The difficulty with this site, on a peptidase M15B domain-containing protein from the Patescibacteria group, is that its small hydrophobic patches lie among many lysines. A nanobody has to cover those patches while accommodating flexible, charged side chains and exposed backbone. Nothing here is measured: every structure and outcome is a prediction.

Target: MNDQNFKISPLEKQLVNSIVRKVEVEKKKHEMKTINFNGLFGLLDGEEQALADKVKNLNPRTFGFKGRYLGIQKAPKNLVPLRGQKYRWKGKTEKITTQYISRETYIAYKKLNVALYKDTGCKLLIASGYRSPAYQTTTFLWYLKYYKFNIKKTAKRVAMQGYSEHGYPKRQAVDFVTLGGIPTDTKPLDFAKTVEYKWLSENAGHFGFYESYPKGNKLGLMFEPWHWQYRGK

Starting nanobody: QVQLQESGGGLVQAGGSLRLSCAVSGISSSSYTMYWYRQAPGKQRELVAIISRKDVTNYADSAKGRFTISRDNTKNTVYLQMDNLKPEDTAVYYCNAVDDDDSYWGQGTQVTVSS

Numbering is sequential along each chain, not an antibody scheme. All substitutions are in the nanobody, and each candidate is compared with the parent, the best design so far.

## Candidate 1

Tyr35Phe/Ile50Leu/Lys54Pro alters CDR1 and CDR2. Tyr35 rests against target Ile182, Ile50 covers Thr194 and Val195, and Lys54 lies along Thr120 while hydrogen bonding to the Lys118 backbone. The combination appears to impair predicted binding severely, leaving no reliable pose. Proline cannot donate a hydrogen bond and restricts the loop, but the other two substitutions could also be responsible.

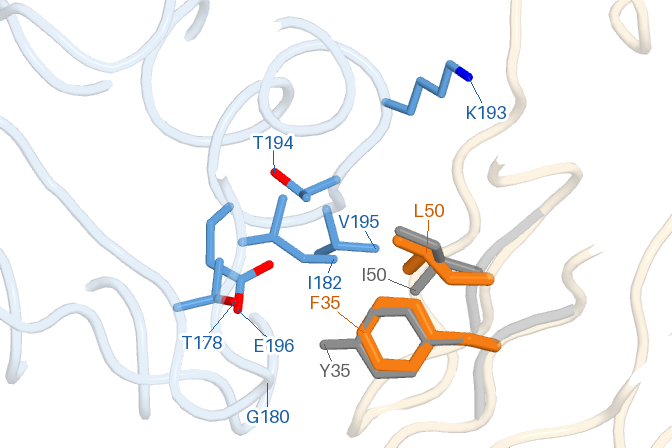
Tyr35Phe and Ile50Leu are overlaid on the parent's pose near target Ile182, Thr194 and Val195, with old side chains gray, new ones orange and target residues blue. These views use one predicted model apiece and draw its polar contacts as dashes; the text counts only contacts that most of the models share.

## Candidate 2

Lys54Arg/Thr57Asn/Ser103Trp changes the same lysine, a CDR2 threonine whose backbone bonds to target Lys198, and a CDR3 serine touching target Arg88. The variant shows greatly reduced predicted binding. Its placement is uncertain, so the cause is too, although tryptophan is a lot of bulk for a serine's position.

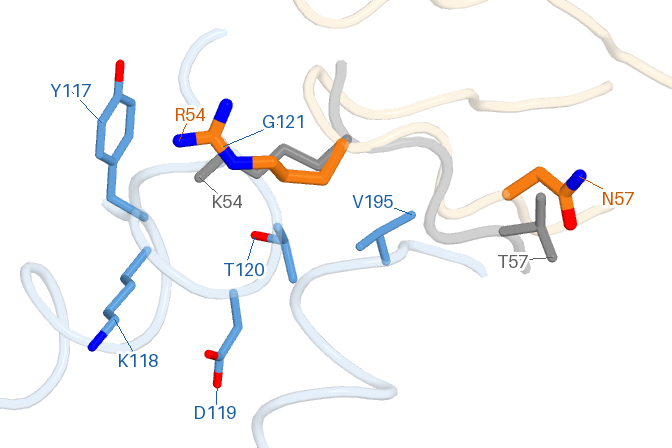
Lys54Arg and Thr57Asn are shown with target Lys118, Thr120 and Val195.

## Candidate 3

Val98Ser replaces the CDR3 valine that sits against target Leu179 and Gly180. The computed effect on binding is strongly negative, and the model finds no convincing complex. A small, polar serine is probably a poor cover for a leucine and the flat backbone of a glycine.

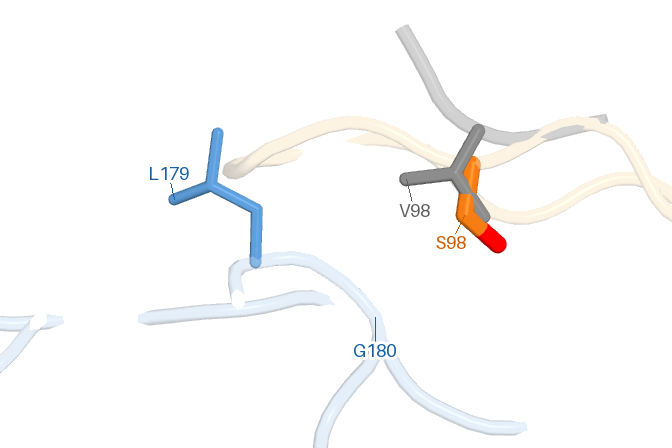
Val98Ser is overlaid on the parent's pose beside target Leu179 and Gly180.

## Candidate 4

Thr57Ile swaps a hydroxyl for hydrocarbon where the nanobody's backbone bonds to target Lys198. According to the prediction, it makes the binder worse at holding the target. That bond survives, but neighboring Asn58 loses its packing against target Thr194, Val195 and Lys198. The cost may therefore be indirect, through a shift in the neighbor.

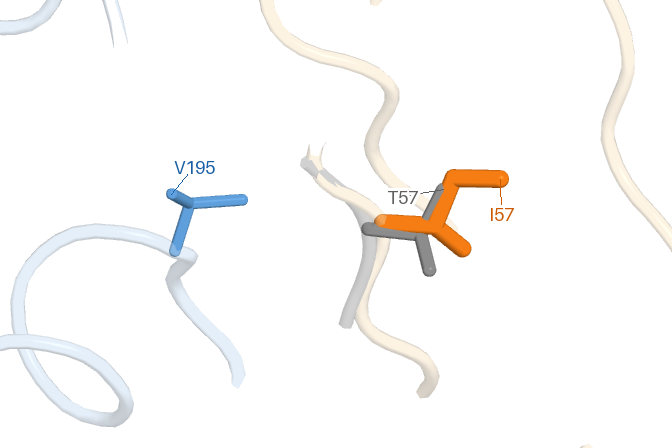
Thr57Ile is shown near target Val195.

## Candidate 5

Thr57Phe puts an aromatic ring at the same backbone-bonded position. The modelled verdict on binding: essentially no effect, so the parent stays. The bond to target Lys198 persists, and Asn58 gives up only its Val195 contact. Since phenylalanine is larger than isoleucine, preserving the fit of Asn58 seems to matter more than size.

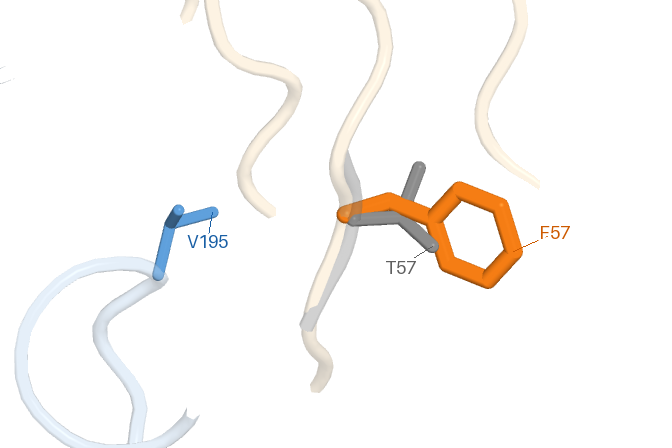
Thr57Phe is shown near target Val195.

## Candidate 6

Arg53Glu reverses the charge of a CDR2 residue lying against target Gly121. It appears to impair modelled binding badly, with no dependable pose. Exposed backbone carbonyls generally suit an arginine's hydrogen-bond donors better than a carboxylate, which may be why an acid fails here despite the target's many lysines.

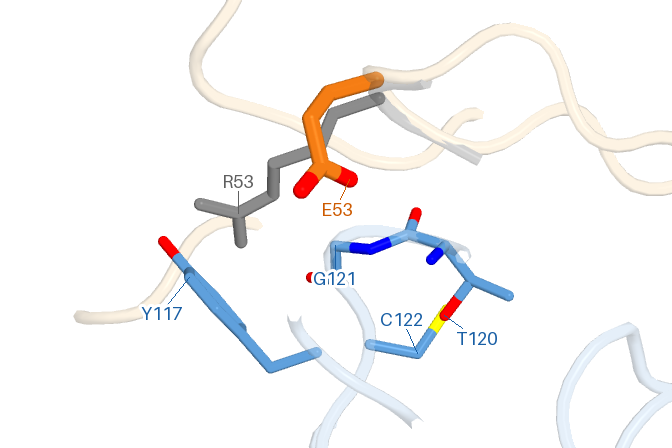
Arg53Glu is overlaid on the parent's pose near target Thr120, Gly121 and Cys122.

## Candidate 7

Thr33Tyr/Ser52Thr/Asn58Gly starts from a CDR1 threonine that only grazes target Cys122. In CDR2, Ser52 bonds to the target's Thr120 backbone and touches Val195, while Asn58 bonds to the Lys193 and Thr194 backbone and nestles among those residues, Val195 and Lys198. The variant shows much weaker predicted binding and no trustworthy pose. Deleting the well-connected asparagine side chain is a plausible cause, though it is not tested alone.

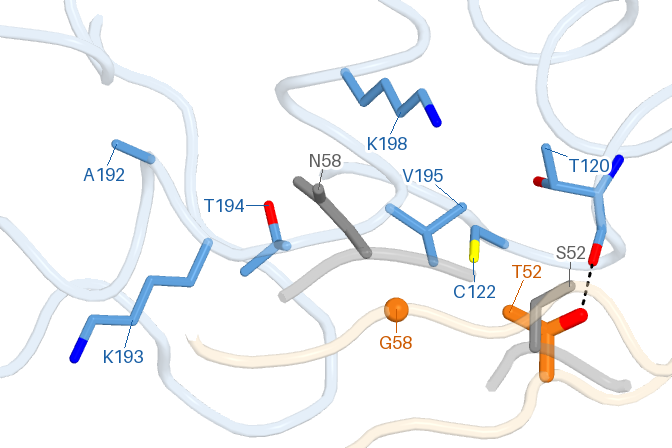
Asn58Gly and Ser52Thr are shown with target Thr120, Lys193, Thr194, Val195 and Lys198.

## Candidate 8

Lys54Thr/Val98Leu/Ser103Leu changes the residues facing target Lys118 and Thr120, Leu179 and Gly180, and Arg88, respectively. The expected effect on binding is heavily negative, and the complex is poorly defined. Threonine may lack lysine's reach, or either leucine may crowd its position.

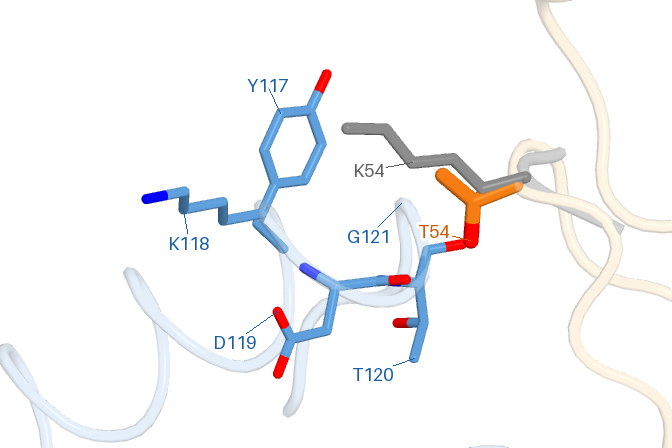
Lys54Thr is overlaid on the parent's pose near target Lys118 and Thr120.

## Candidate 9

Asp102Ala removes a CDR3 salt bridge to target Arg88. According to the prediction, this makes the binder better at holding the target, and it becomes the parent. Ala102 hardly reaches Arg88, but the backbone of nanobody Asp100 now bonds to that arginine, and framework Trp105 meets target Lys90. An exposed salt bridge is often worth little, and releasing this one may let CDR3 settle more comfortably.

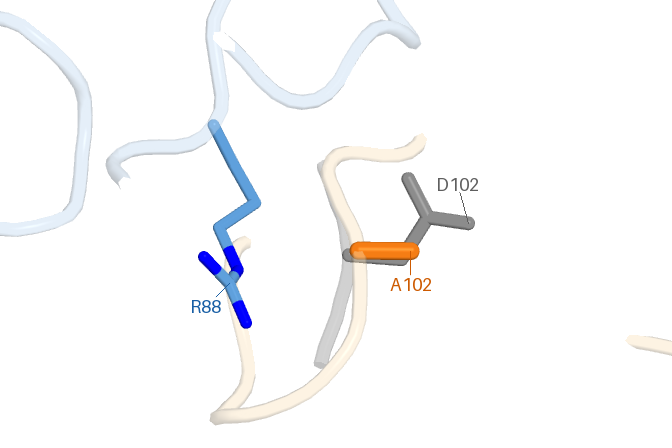
Asp102Ala is shown with target Arg88.

## Candidate 10

Thr57Ile/Tyr59Ser/Asp100Ser revisits the position bonded to target Lys198 and shrinks a CDR2 tyrosine that brushes Lys193. It also replaces Asp100, which in this parent forms a salt bridge with target Lys123 alongside its Arg88 bond. The predicted verdict on binding: very unfavorable, with no credible pose. Thr57Ile is already costly alone in the starting design, and losing the acid opposite Lys123 may add to that.

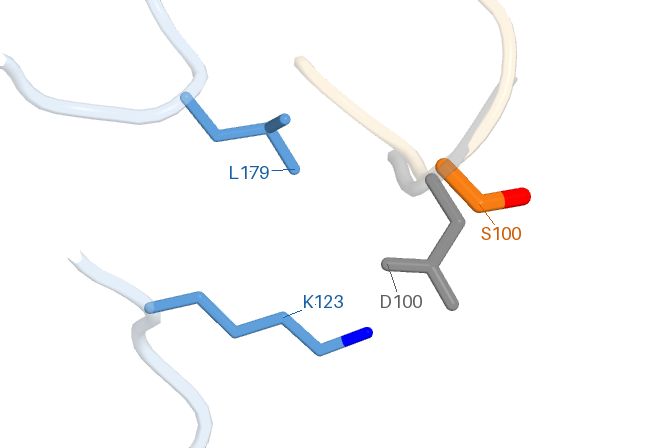
Asp100Ser is overlaid on the parent's pose beside target Lys123 and Leu179.

## Candidate 11

Tyr35Arg/Ser52Tyr/Asp101Glu changes the residue against target Ile182, the serine between Thr120 and Val195, and a CDR3 acid that skims Arg88 and Thr93. The set appears to impair computed binding drastically, and the nanobody cannot be placed with confidence. A charge beside isoleucine or a ring in a serine-sized space could each account for it.

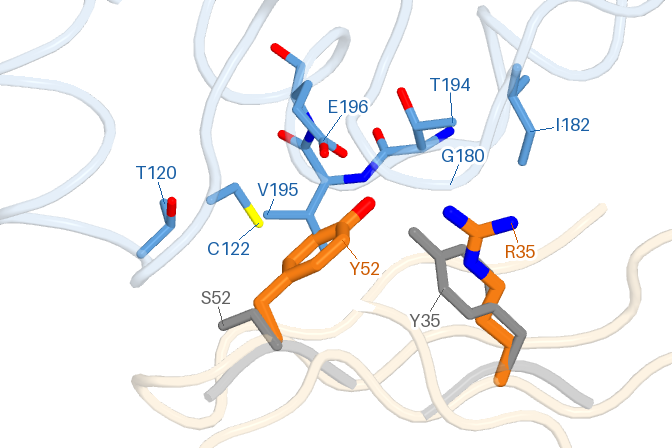
Ser52Tyr and Tyr35Arg are overlaid on the parent's pose near target Thr120, Ile182 and Val195.

## Candidate 12

Ser52Ala removes just the hydroxyl that bonds to the target's Thr120 backbone. The variant shows reduced predicted binding. Alanine keeps the Val195 contact but gains nothing to offset the lost hydrogen bond, which likely explains the drop in this parent.

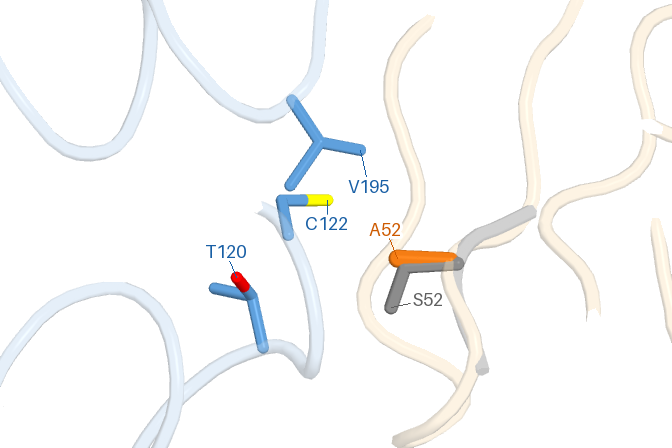
Ser52Ala is shown with target Thr120, Cys122 and Val195.

## Candidate 13

Arg53Ile puts a branched hydrocarbon where arginine lies against target Gly121. The modelled effect on binding is sharply negative. Isoleucine makes only glancing contact with Thr120 and Gly121. Together with the glutamate result, this suggests that the position needs arginine's reach or hydrogen-bond donors.

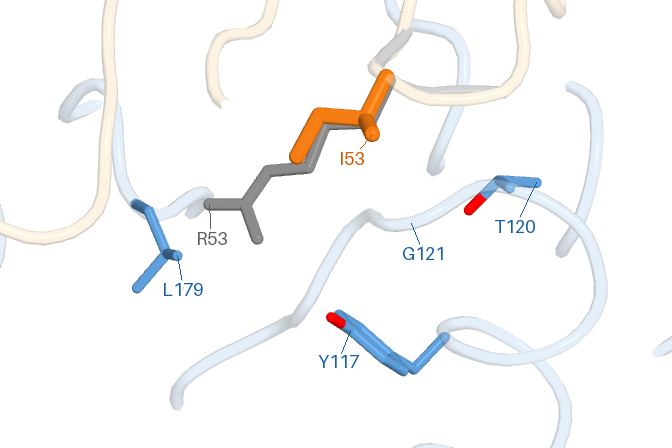
Arg53Ile is shown with target Tyr117, Thr120 and Gly121.

## Candidate 14

Thr33Tyr/Ala102Asp/Ser103Gly enlarges the residue near target Cys122, restores the acid where alanine scarcely meets Arg88, and strips the serine touching that arginine. According to the prediction, the binder becomes far worse at holding the target, with no settled pose. Undoing the helpful Asp102Ala probably contributes, but the starting design docks with that aspartate, so the other changes likely matter too.

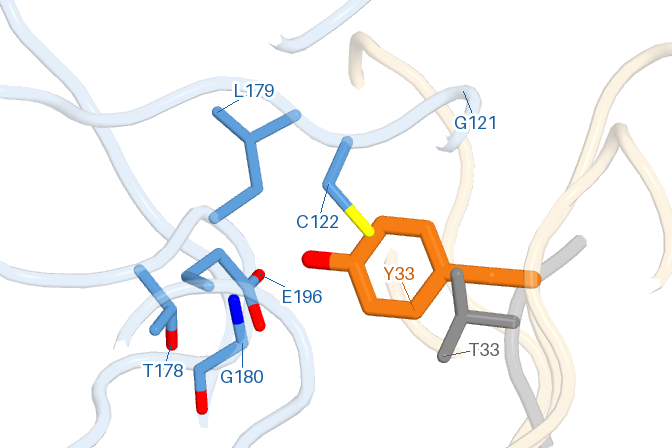
Thr33Tyr is shown with target Cys122, Leu179 and Gly180.

## Candidate 15

Ser52Ala/Tyr59Ala/Asp100Glu removes the hydroxyl bonded to target Thr120, trims the tyrosine at the edge of Lys193, and lengthens the acid paired with Lys123. The computed verdict on binding: favorable, and all three are kept.

Glu100 retains the salt bridge and the backbone bond to Arg88, and now also packs against target Lys123 and Leu179. Ala52 touches both Thr120 and Val195, while Ala59 remains peripheral. In the framework, Gln44 gains contact with target Thr186, and Glu46 meets Lys187 and pairs with Lys193, although Tyr35 leaves Ile182. Glutamate's extra methylene may allow a better overall fit, but no variant isolates it. Ser52Ala is harmful alone, so its presence here does not show that it helps.

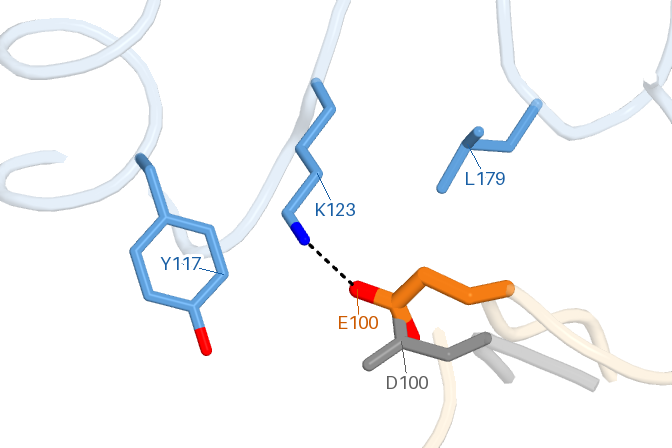
Asp100Glu is shown with target Tyr117, Lys123 and Leu179.

## What this target wants

The best design is candidate 15, carrying Ser52Ala/Tyr59Ala/Asp100Glu/Asp102Ala. It has a confidently modelled interface and is predicted to bind far better than the start.

Final nanobody: QVQLQESGGGLVQAGGSLRLSCAVSGISSSSYTMYWYRQAPGKQRELVAIIARKDVTNAADSAKGRFTISRDNTKNTVYLQMDNLKPEDTAVYYCNAVDEDASYWGQGTQVTVSS

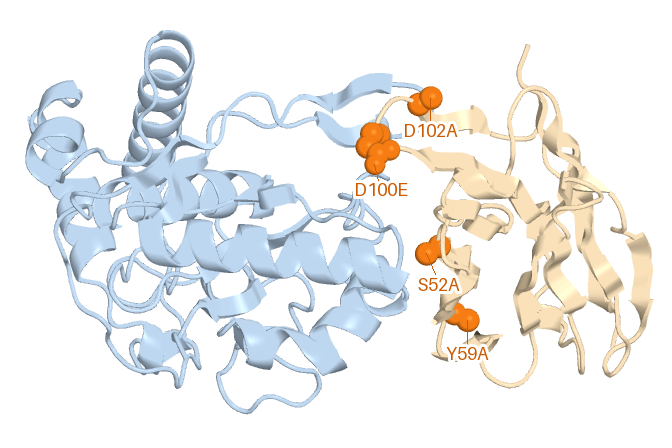
The final complex has the target in pale blue, the nanobody in pale orange, and side chains that differ from the start as orange spheres.

The predictions favor a CDR2 that combines compact packing with hydrogen bonds to target backbone. Ile50, Ala52 and Val56 cover target Val195, while Arg53, Lys54 and Asn58 bond to the backbone at Gly121, Lys118 and Lys193–Thr194, respectively. Arg53 has direct support from single substitutions, whereas Lys54 and Asn58 are changed only in combinations. Position 52 seems to suit a small residue, and position 57, which binds through its backbone, gains nothing from the larger hydrophobic residues tried.

In CDR3, the models favor valine at 98 over target Leu179 and Gly180, an acid at 100 facing Lys123, and alanine over aspartate at 102, with the backbone at 100 and 101 holding target Arg88. The framework contributes too: Glu46 pairs with target Lys187 and Lys193, Asp61 pairs with Lys215, Leu47 lies against Asp190 and Lys193, and Tyr37 and Trp105 meet Trp89.

The predictions argue against serine at 98, glutamate or isoleucine at 53, isoleucine at 57 and, more tentatively, bulk at 33, 52 or 103. They also argue against adding acids simply because the site is basic: a carboxylate seems useful only where it reaches its partner without compromising the surrounding fit.